# Nanobody design against a Bacillus fibronectin type III domain-containing protein

Target sequence: MVHPAHLLPSAPQNLAYTATVDSVTVTWDPVDGATSYNVYRGVDKVFSETVTTPTYTATGLSADTQLTINVTAVNAAGESPMSEIVTRTAAS

Starting nanobody: QVQLVESGGGLVQAGGSLRLSCAASGSLFNFILMGWYRQAPGKQRELVAAIFRSGSIFYADSVKGRFTLSRDNAKNTVYLQMNSLKPEDTAVYYCNVILSGPYWGQGTQVTVSS

Structure prediction before any mutation:
Amino acid sequence: MVHPAHLLPSAPQNLAYTATVDSVTVTWDPVDGATSYNVYRGVDKVFSETVTTPTYTATGLSADTQLTINVTAVNAAGESPMSEIVTRTAAS
Amino acid sequence: QVQLVESGGGLVQAGGSLRLSCAASGSLFNFILMGWYRQAPGKQRELVAAIFRSGSIFYADSVKGRFTLSRDNAKNTVYLQMNSLKPEDTAVYYCNVILSGPYWGQGTQVTVSS
């Protein structure tokens, strides 16, 4: 319930992923105090989605295709630095 | 290929406890997430608790302090100990493991009477 609202969250750690031919799923360790996470896609780090669990799935991807994903943690004080993982969908 | 079998659901009074089990067949050595989702009628499926490859554990805010996730590597089994159950915990609980893709059990019903 009580959280020190003046400290920014730590960046997510231990990013990992799995893939199918048309999707990737990324996980990371929960960040203490985070209320949500922001997910950014591509080398341009374009905002994709805010999630409340430490998982993200991108669907509708082409086979054997690279997708860079960055994740931040969010609390009342703000947004952490990004943590990056480079993913690749499976070959068909 | 992995198959998941849940057990341990049932009917319980509010304030009671249940322990869900999820036994996996097949290798889990490359998992990235193992845990439990739940879905109440008319609601979206939500992540309840999960253990990650690092050993870190996530709990949804609604269950923190009441539910405990654990695993037994020798038995290839994940457990969800649910204490201080409330009627709002009523749902079908699904075991989930993510390896090369997601694997789901068939679900086990938990019903908490008031």
């Amino acid at each position: 319930m009580v959280h020190p609202a003046h400290l920014l969250p730590s960046a997510p750690q231990n990013l990992a992923y799995t893939a199918t031919v048309d999707s990737v799923t990324v996980t990371w360790d929960p960040v203490d105090g985070a209320t949500s996470y922001n997910v950014y896609r591509g080398v341009d780090k374009v905002f994709s989605e805010t999630v409340t669990t430490p998982t993200y799935t991108a669907t509708g991807l082409s086979a054997d295709t690279q997708l860079t994903i960055n994740v931040t943690a969010v609390n009342a004080a703000g947004e952490s630095p990004m943590s990056e993982i480079v993913t690749r969908t499976a070959a068909s | 290929q992995v198959q998941l079998v849940e057990s341990g659901g049932g009917l319980v009074q509010a304030g009671g406890s249940l322990r869900l089990s999820c036994a996996a067949s097949g290798s889990l050595f490359n998992f990235i997430l193992m845990g439990w989702y739940r879905q109440a009628p008319g609601k979206q499926r939500e992540l309840v608790a999960a253990i990650f490859r690092s050993g870190s554990i996530f709990y949804a805010d609604s269950v923190k302090g009441r539910f405990t996730l654990s695993r037994d590597n020798a038995k290839n089994t994940v457990y969800l100990q649910m204490n201080s159950l409330k009627p709002e915990d009523t749902a079908v609980y699904y075991c989930n493991v993510i390896l090369s893709g997601p694997y789901w059990g068939q679900g086990t019903q938990v019903t908490v009477s008031s």

The starting nanobody covers target strand residues A16, Y17, T18, T25 and T27 and loop residues N14, D29, P30, T53 and P54, mostly through its CDRs. Numbering is sequential along each chain. All structures and outcomes are computed predictions of the interface, not measurements. Each design mutates the best nanobody so far, called the template.

## Design 1: I32W and L33G

In CDR1, I32 packs against target A16, Y17, T18, T25 and T27, and L33 against T27. With both mutations, the nanobody is predicted to bind far less tightly than the template. No reliable complex emerges. Added bulk and a lost side chain are both plausible causes.

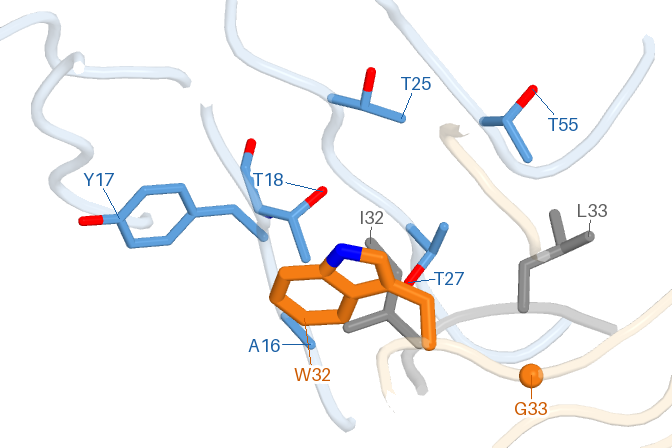
I32W and L33G, overlaid on the earlier pose by target A16, T18 and T27, with old side chains gray, new ones orange and target residues blue. Each close-up shows one of several predicted models, with close polar atoms joined by dashes; some don't hold up in repeat predictions, and the text doesn't count them.

## Design 2: S56K

S56 in CDR2 touches and hydrogen-bonds to target D29. S56K is predicted to outperform the template and replaces it. The hydrogen bond and some CDR1 packing disappear, but lysine lies against both D29 and P30. Its longer reach and positive charge probably suit this acidic loop, although no salt bridge is modelled.

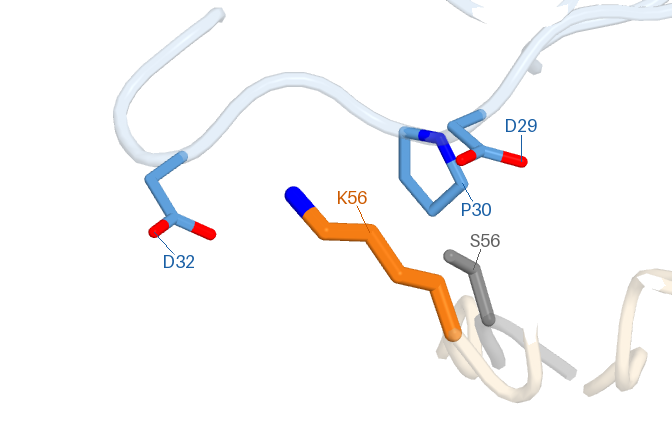
S56K beside target D29, P30 and D32.

## Design 3: S54K

S54, also in CDR2, hydrogen-bonds to target D29. Predicted binding of S54K is far weaker than the template's, and the model cannot place it reliably. Despite the complementary charge, this spot probably needs a short hydrogen-bonding side chain.

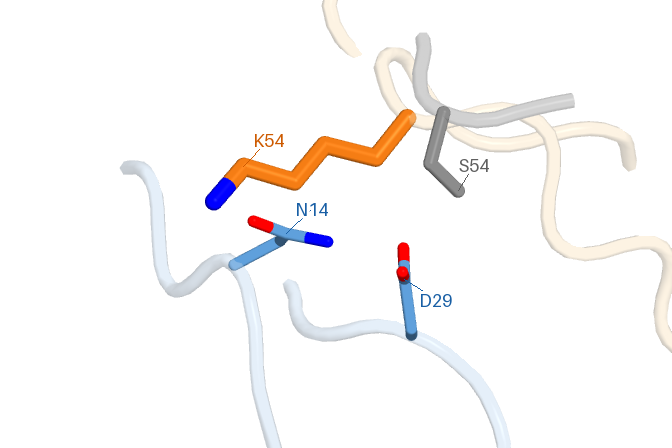
S54K, overlaid on the earlier pose by target N14 and D29.

## Design 4: S100G

S100 in CDR3 only grazes target T18. Taken alone, S100G is predicted to bind less tightly than the template. Glycine gains a backbone hydrogen bond to T18 and the lost CDR1 packing returns, so the contacts do not explain the decline.

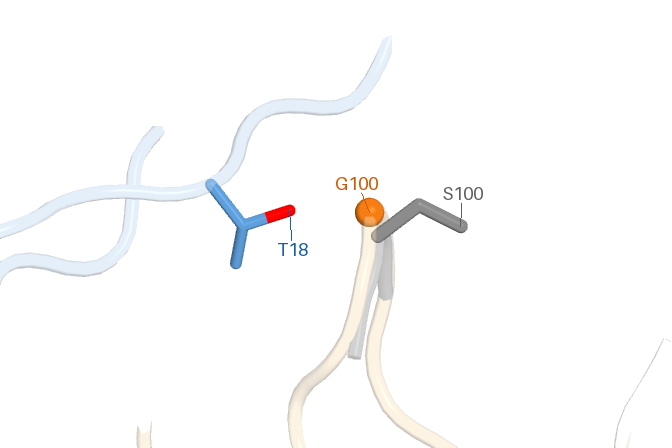
S100G beside target T18.

## Design 5: S100Y

The same serine, at the edge of target T18, becomes a large aromatic. S100Y is predicted to underperform the template, though it also gains a backbone hydrogen bond to T18. With smaller and larger residues both faring worse, serine may help by shaping CDR3.

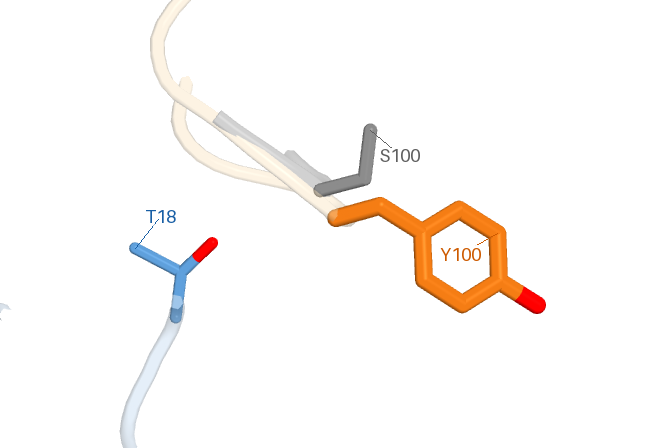
S100Y beside target T18.

## Design 6: I32W

The template's I32 rests on target A16 and T27. Computed binding of I32W is far weaker, with no dependable pose. Tryptophan therefore harms the prediction even without L33G, perhaps because its ring fits poorly against these strands.

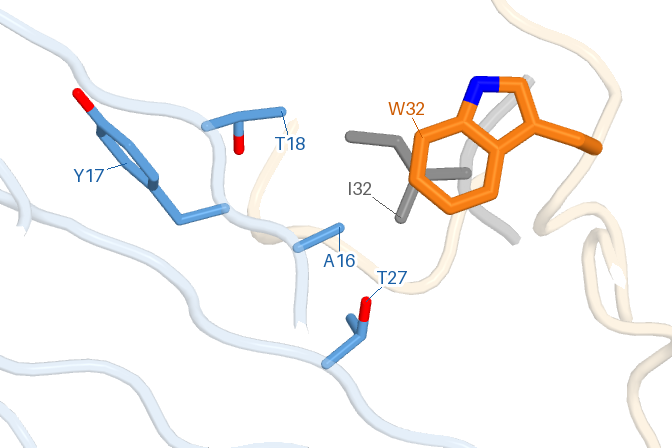
I32W, overlaid on the earlier pose by target A16, Y17, T18 and T27.

## Design 7: I32V

Valine shortens I32, which contacts target A16 and T27, by one carbon. This variant is expected to bind far less tightly than the template, and its placement is uncertain. Isoleucine's particular shape seems to matter more than hydrophobicity alone.

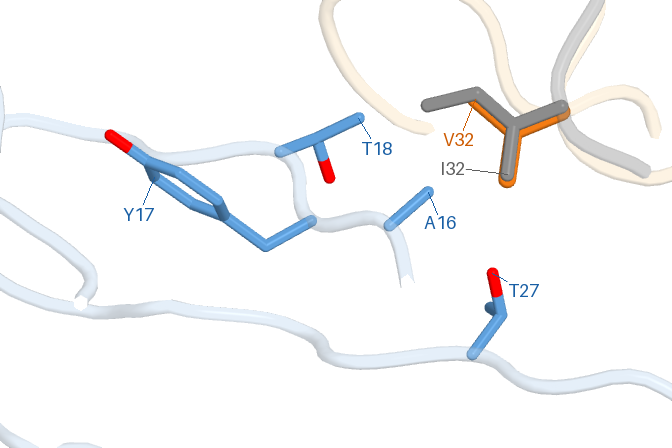
I32V near target A16, Y17, T18 and T27.

## Design 8: I32T and K56L

I32 packs on target A16 and T27, and K56 on D29 and P30. The pair is predicted to fall far short of the template and yields no trustworthy complex. One mutation makes a hydrophobic contact polar and the other removes a charge; their effects cannot be separated.

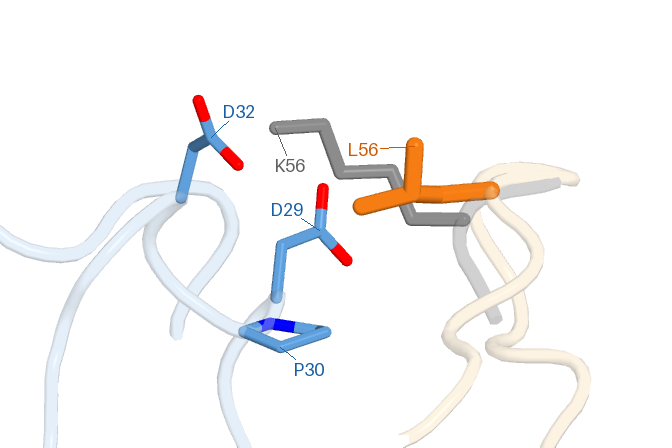
K56L near target D29, P30 and D32.

## Design 9: I57L and F58Y

In CDR2, I57 brushes target P30, while F58 packs against P30, T53 and P54. Predicted binding of the double mutant is far weaker than the template's. With no settled pose, contacts cannot show which mutation is responsible.

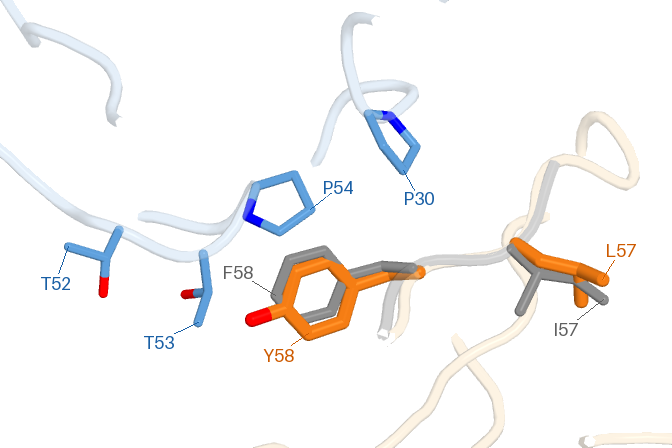
I57L and F58Y near target P30, T52, T53 and P54.

## Design 10: F58Y

This design adds a hydroxyl to the ring that covers target P30, T53 and P54. Taken alone, F58Y is predicted to bind less tightly than the template. The contacts persist, so the hydroxyl may be an uncompensated polar burden. The milder loss suggests that I57L contributed in design 9.

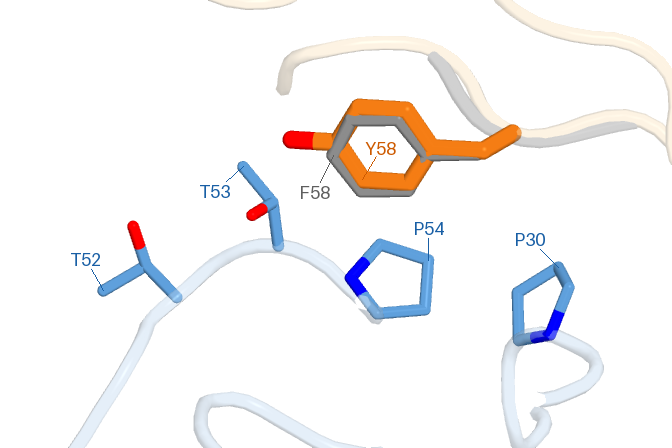
F58Y beside target P30, T52, T53 and P54.

## Design 11: F52L and I98P

F52 in CDR2 lies against target W28, P30 and P54, and I98 in CDR3 against T18. The pair is predicted to underperform the template by a wide margin, with no reliable pose. Either losing the aromatic ring or constraining CDR3 with proline could account for this.

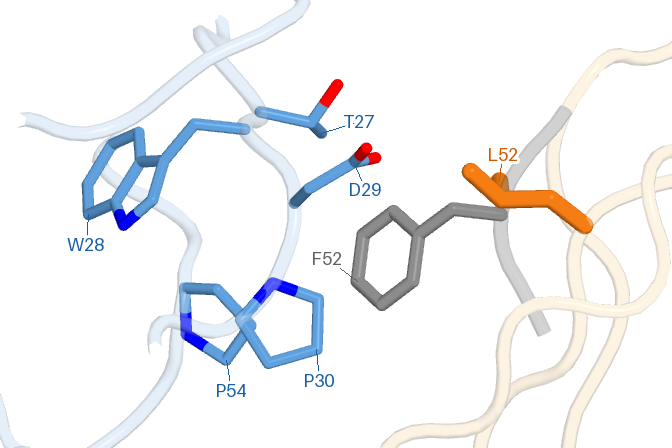
F52L, overlaid on the earlier pose by target W28, P30 and P54.

## Design 12: L33M

The template's L33 makes only faint contact with target T27 and T55. Predicted binding of L33M is stronger, and it becomes the template. Methionine touches both threonines just as lightly, so contacts leave the gain unexplained; its flexibility may allow an easier fit.

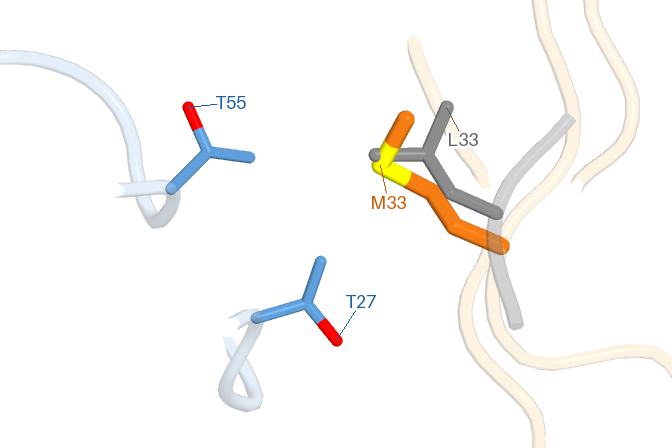
L33M beside target T27 and T55.

## Design 13: I98L and G101E

I98 and G101 in CDR3 both skim target T18. The double mutant is predicted to bind more tightly than the template and is carried forward. L98 packs on T18, and E101 hydrogen-bonds to it through its backbone. Binder I32 gains target Y17 and M33 settles against T27 and T55, while F58 loses P30. Closer seating on the strands may explain the gain, but neither mutation can be credited alone.

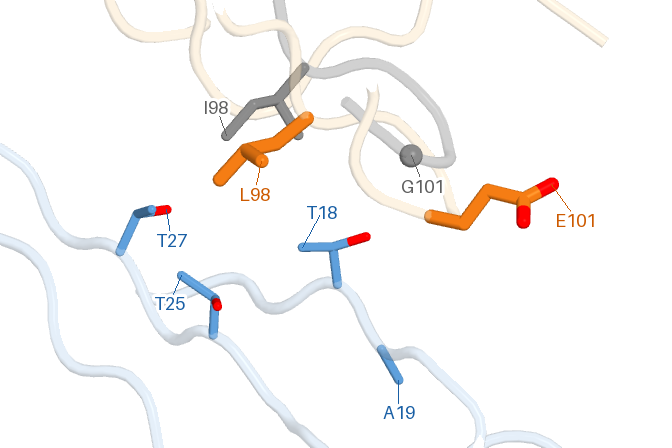
I98L and G101E beside target T18, A19, T25 and T27.

## Design 14: F58M

F58 now packs on target T53 and P54. F58M is predicted to perform far below the template. Methionine keeps both contacts and reaches P30, so the list of contacts does not explain the loss. Together with F58Y, this suggests a preference for a flat, nonpolar ring.

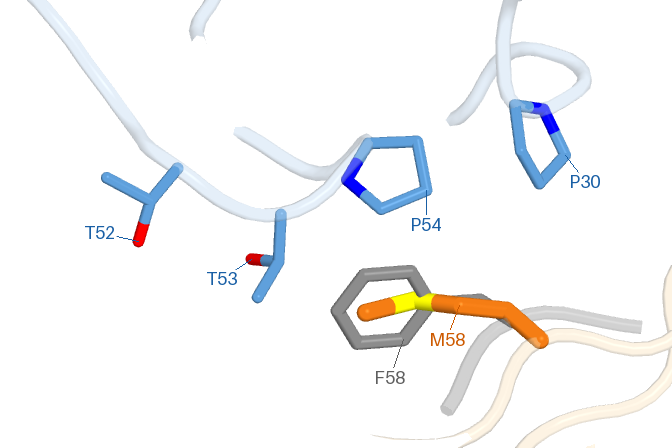
F58M beside target P30, T52, T53 and P54.

## Design 15: I32S

I32 now packs on target A16 and Y17. Computed binding of I32S is weaker than the template's. Serine only grazes A16, T18 and T27, and binder S100 and E101 lose their backbone hydrogen bonds to T18. Isoleucine may therefore help position CDR3 too. The loss is milder than with valine, but the template differs.

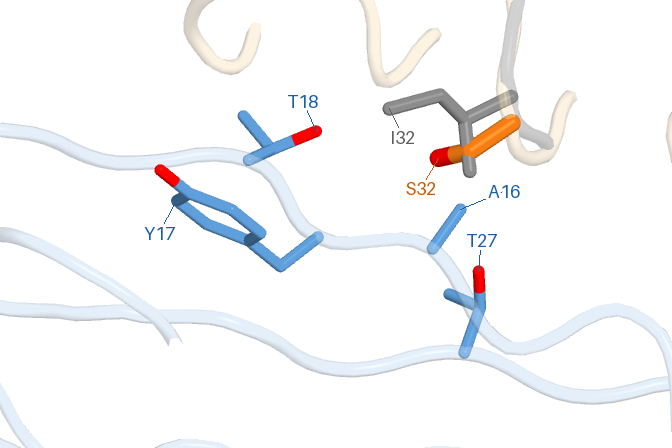
I32S beside target A16, Y17, T18 and T27.

## Design 16: K56R

K56 lies along target D29 and P30. K56R is expected to bind about as tightly as the template, which retains lysine. Arginine keeps both contacts and adds a hydrogen bond to the P30 backbone and a salt bridge with target D32. Such bonds may yield little where they compete with water, and either long, positive side chain seems adequate.

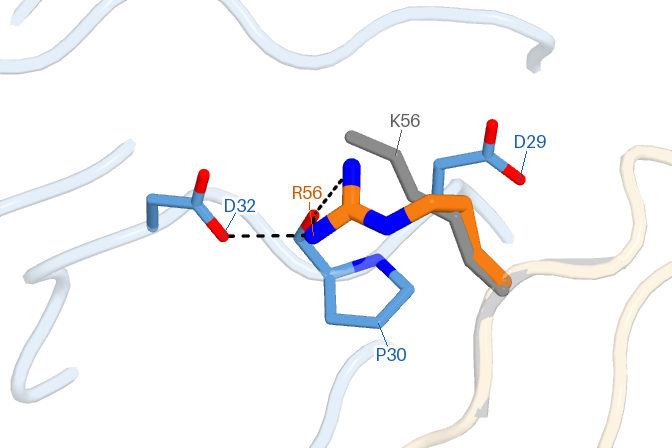
K56R beside target D29, P30 and D32.

## Design 17: F58Y and E101G

F58 contacts target T53 and P54, and the E101 backbone bonds to T18. The pair is predicted to underperform the template. Y58 adds P30, binder I32 adds T18, and G101 keeps the backbone bond, which therefore does not require glutamate. The decline echoes F58Y alone, leaving the effect of E101G unresolved.

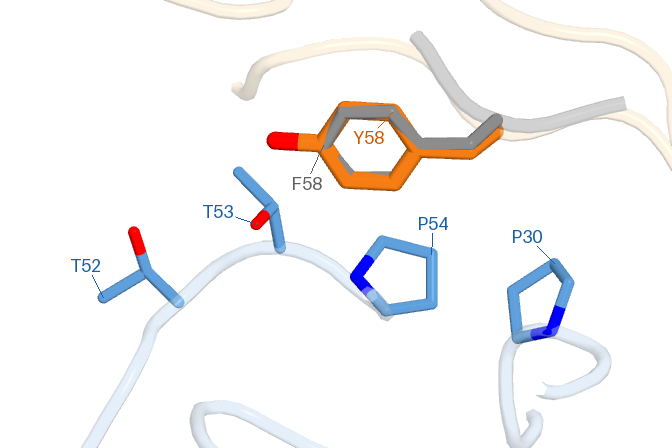
F58Y beside target P30, T52, T53 and P54.

## The best design

Design 13 is the best overall, carrying L33M, S56K, I98L and G101E. It is predicted to bind far better than the starting nanobody, with a confidently modelled interface.

Final sequence: QVQLVESGGGLVQAGGSLRLSCAASGSLFNFIMMGWYRQAPGKQRELVAAIFRSGKIFYADSVKGRFTLSRDNAKNTVYLQMNSLKPEDTAVYYCNVLLSEPYWGQGTQVTVSS

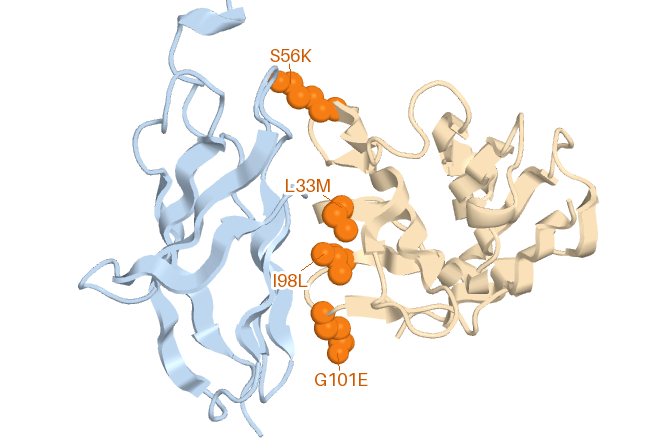
The final complex, with the target pale blue, the nanobody pale orange and side chains that differ from the start as orange spheres.

## What this target wants from a binder

On the target's strands, the predictions favor hydrophobic packing: binder I32 against A16 and Y17, M33 against T27 and T55, and L98 against T18. The backbones of binder L99, S100 and E101 hydrogen-bond to target T18, S100 also pairs with the A19 backbone, and P102 packs on T18 and T20. L98 and E101 are supported only as a pair.

Around the target's loops, the predictions favor nonpolar rings. Binder F58 covers T53 and P54, with framework L47 also on T53. F52 spans target T27, W28, P30 and P54, though it is never mutated alone. Near target D29, the favored arrangement is a small hydrogen-bonding serine at binder position 54 and lysine or arginine at 56.

The predictions argue against replacing binder I32, whether with larger, smaller or polar residues, and against lysine at 54, tyrosine or methionine at 58, and glycine or tyrosine at 100. Extra contacts alone are a poor guide here, since several variants gain them without any predicted improvement.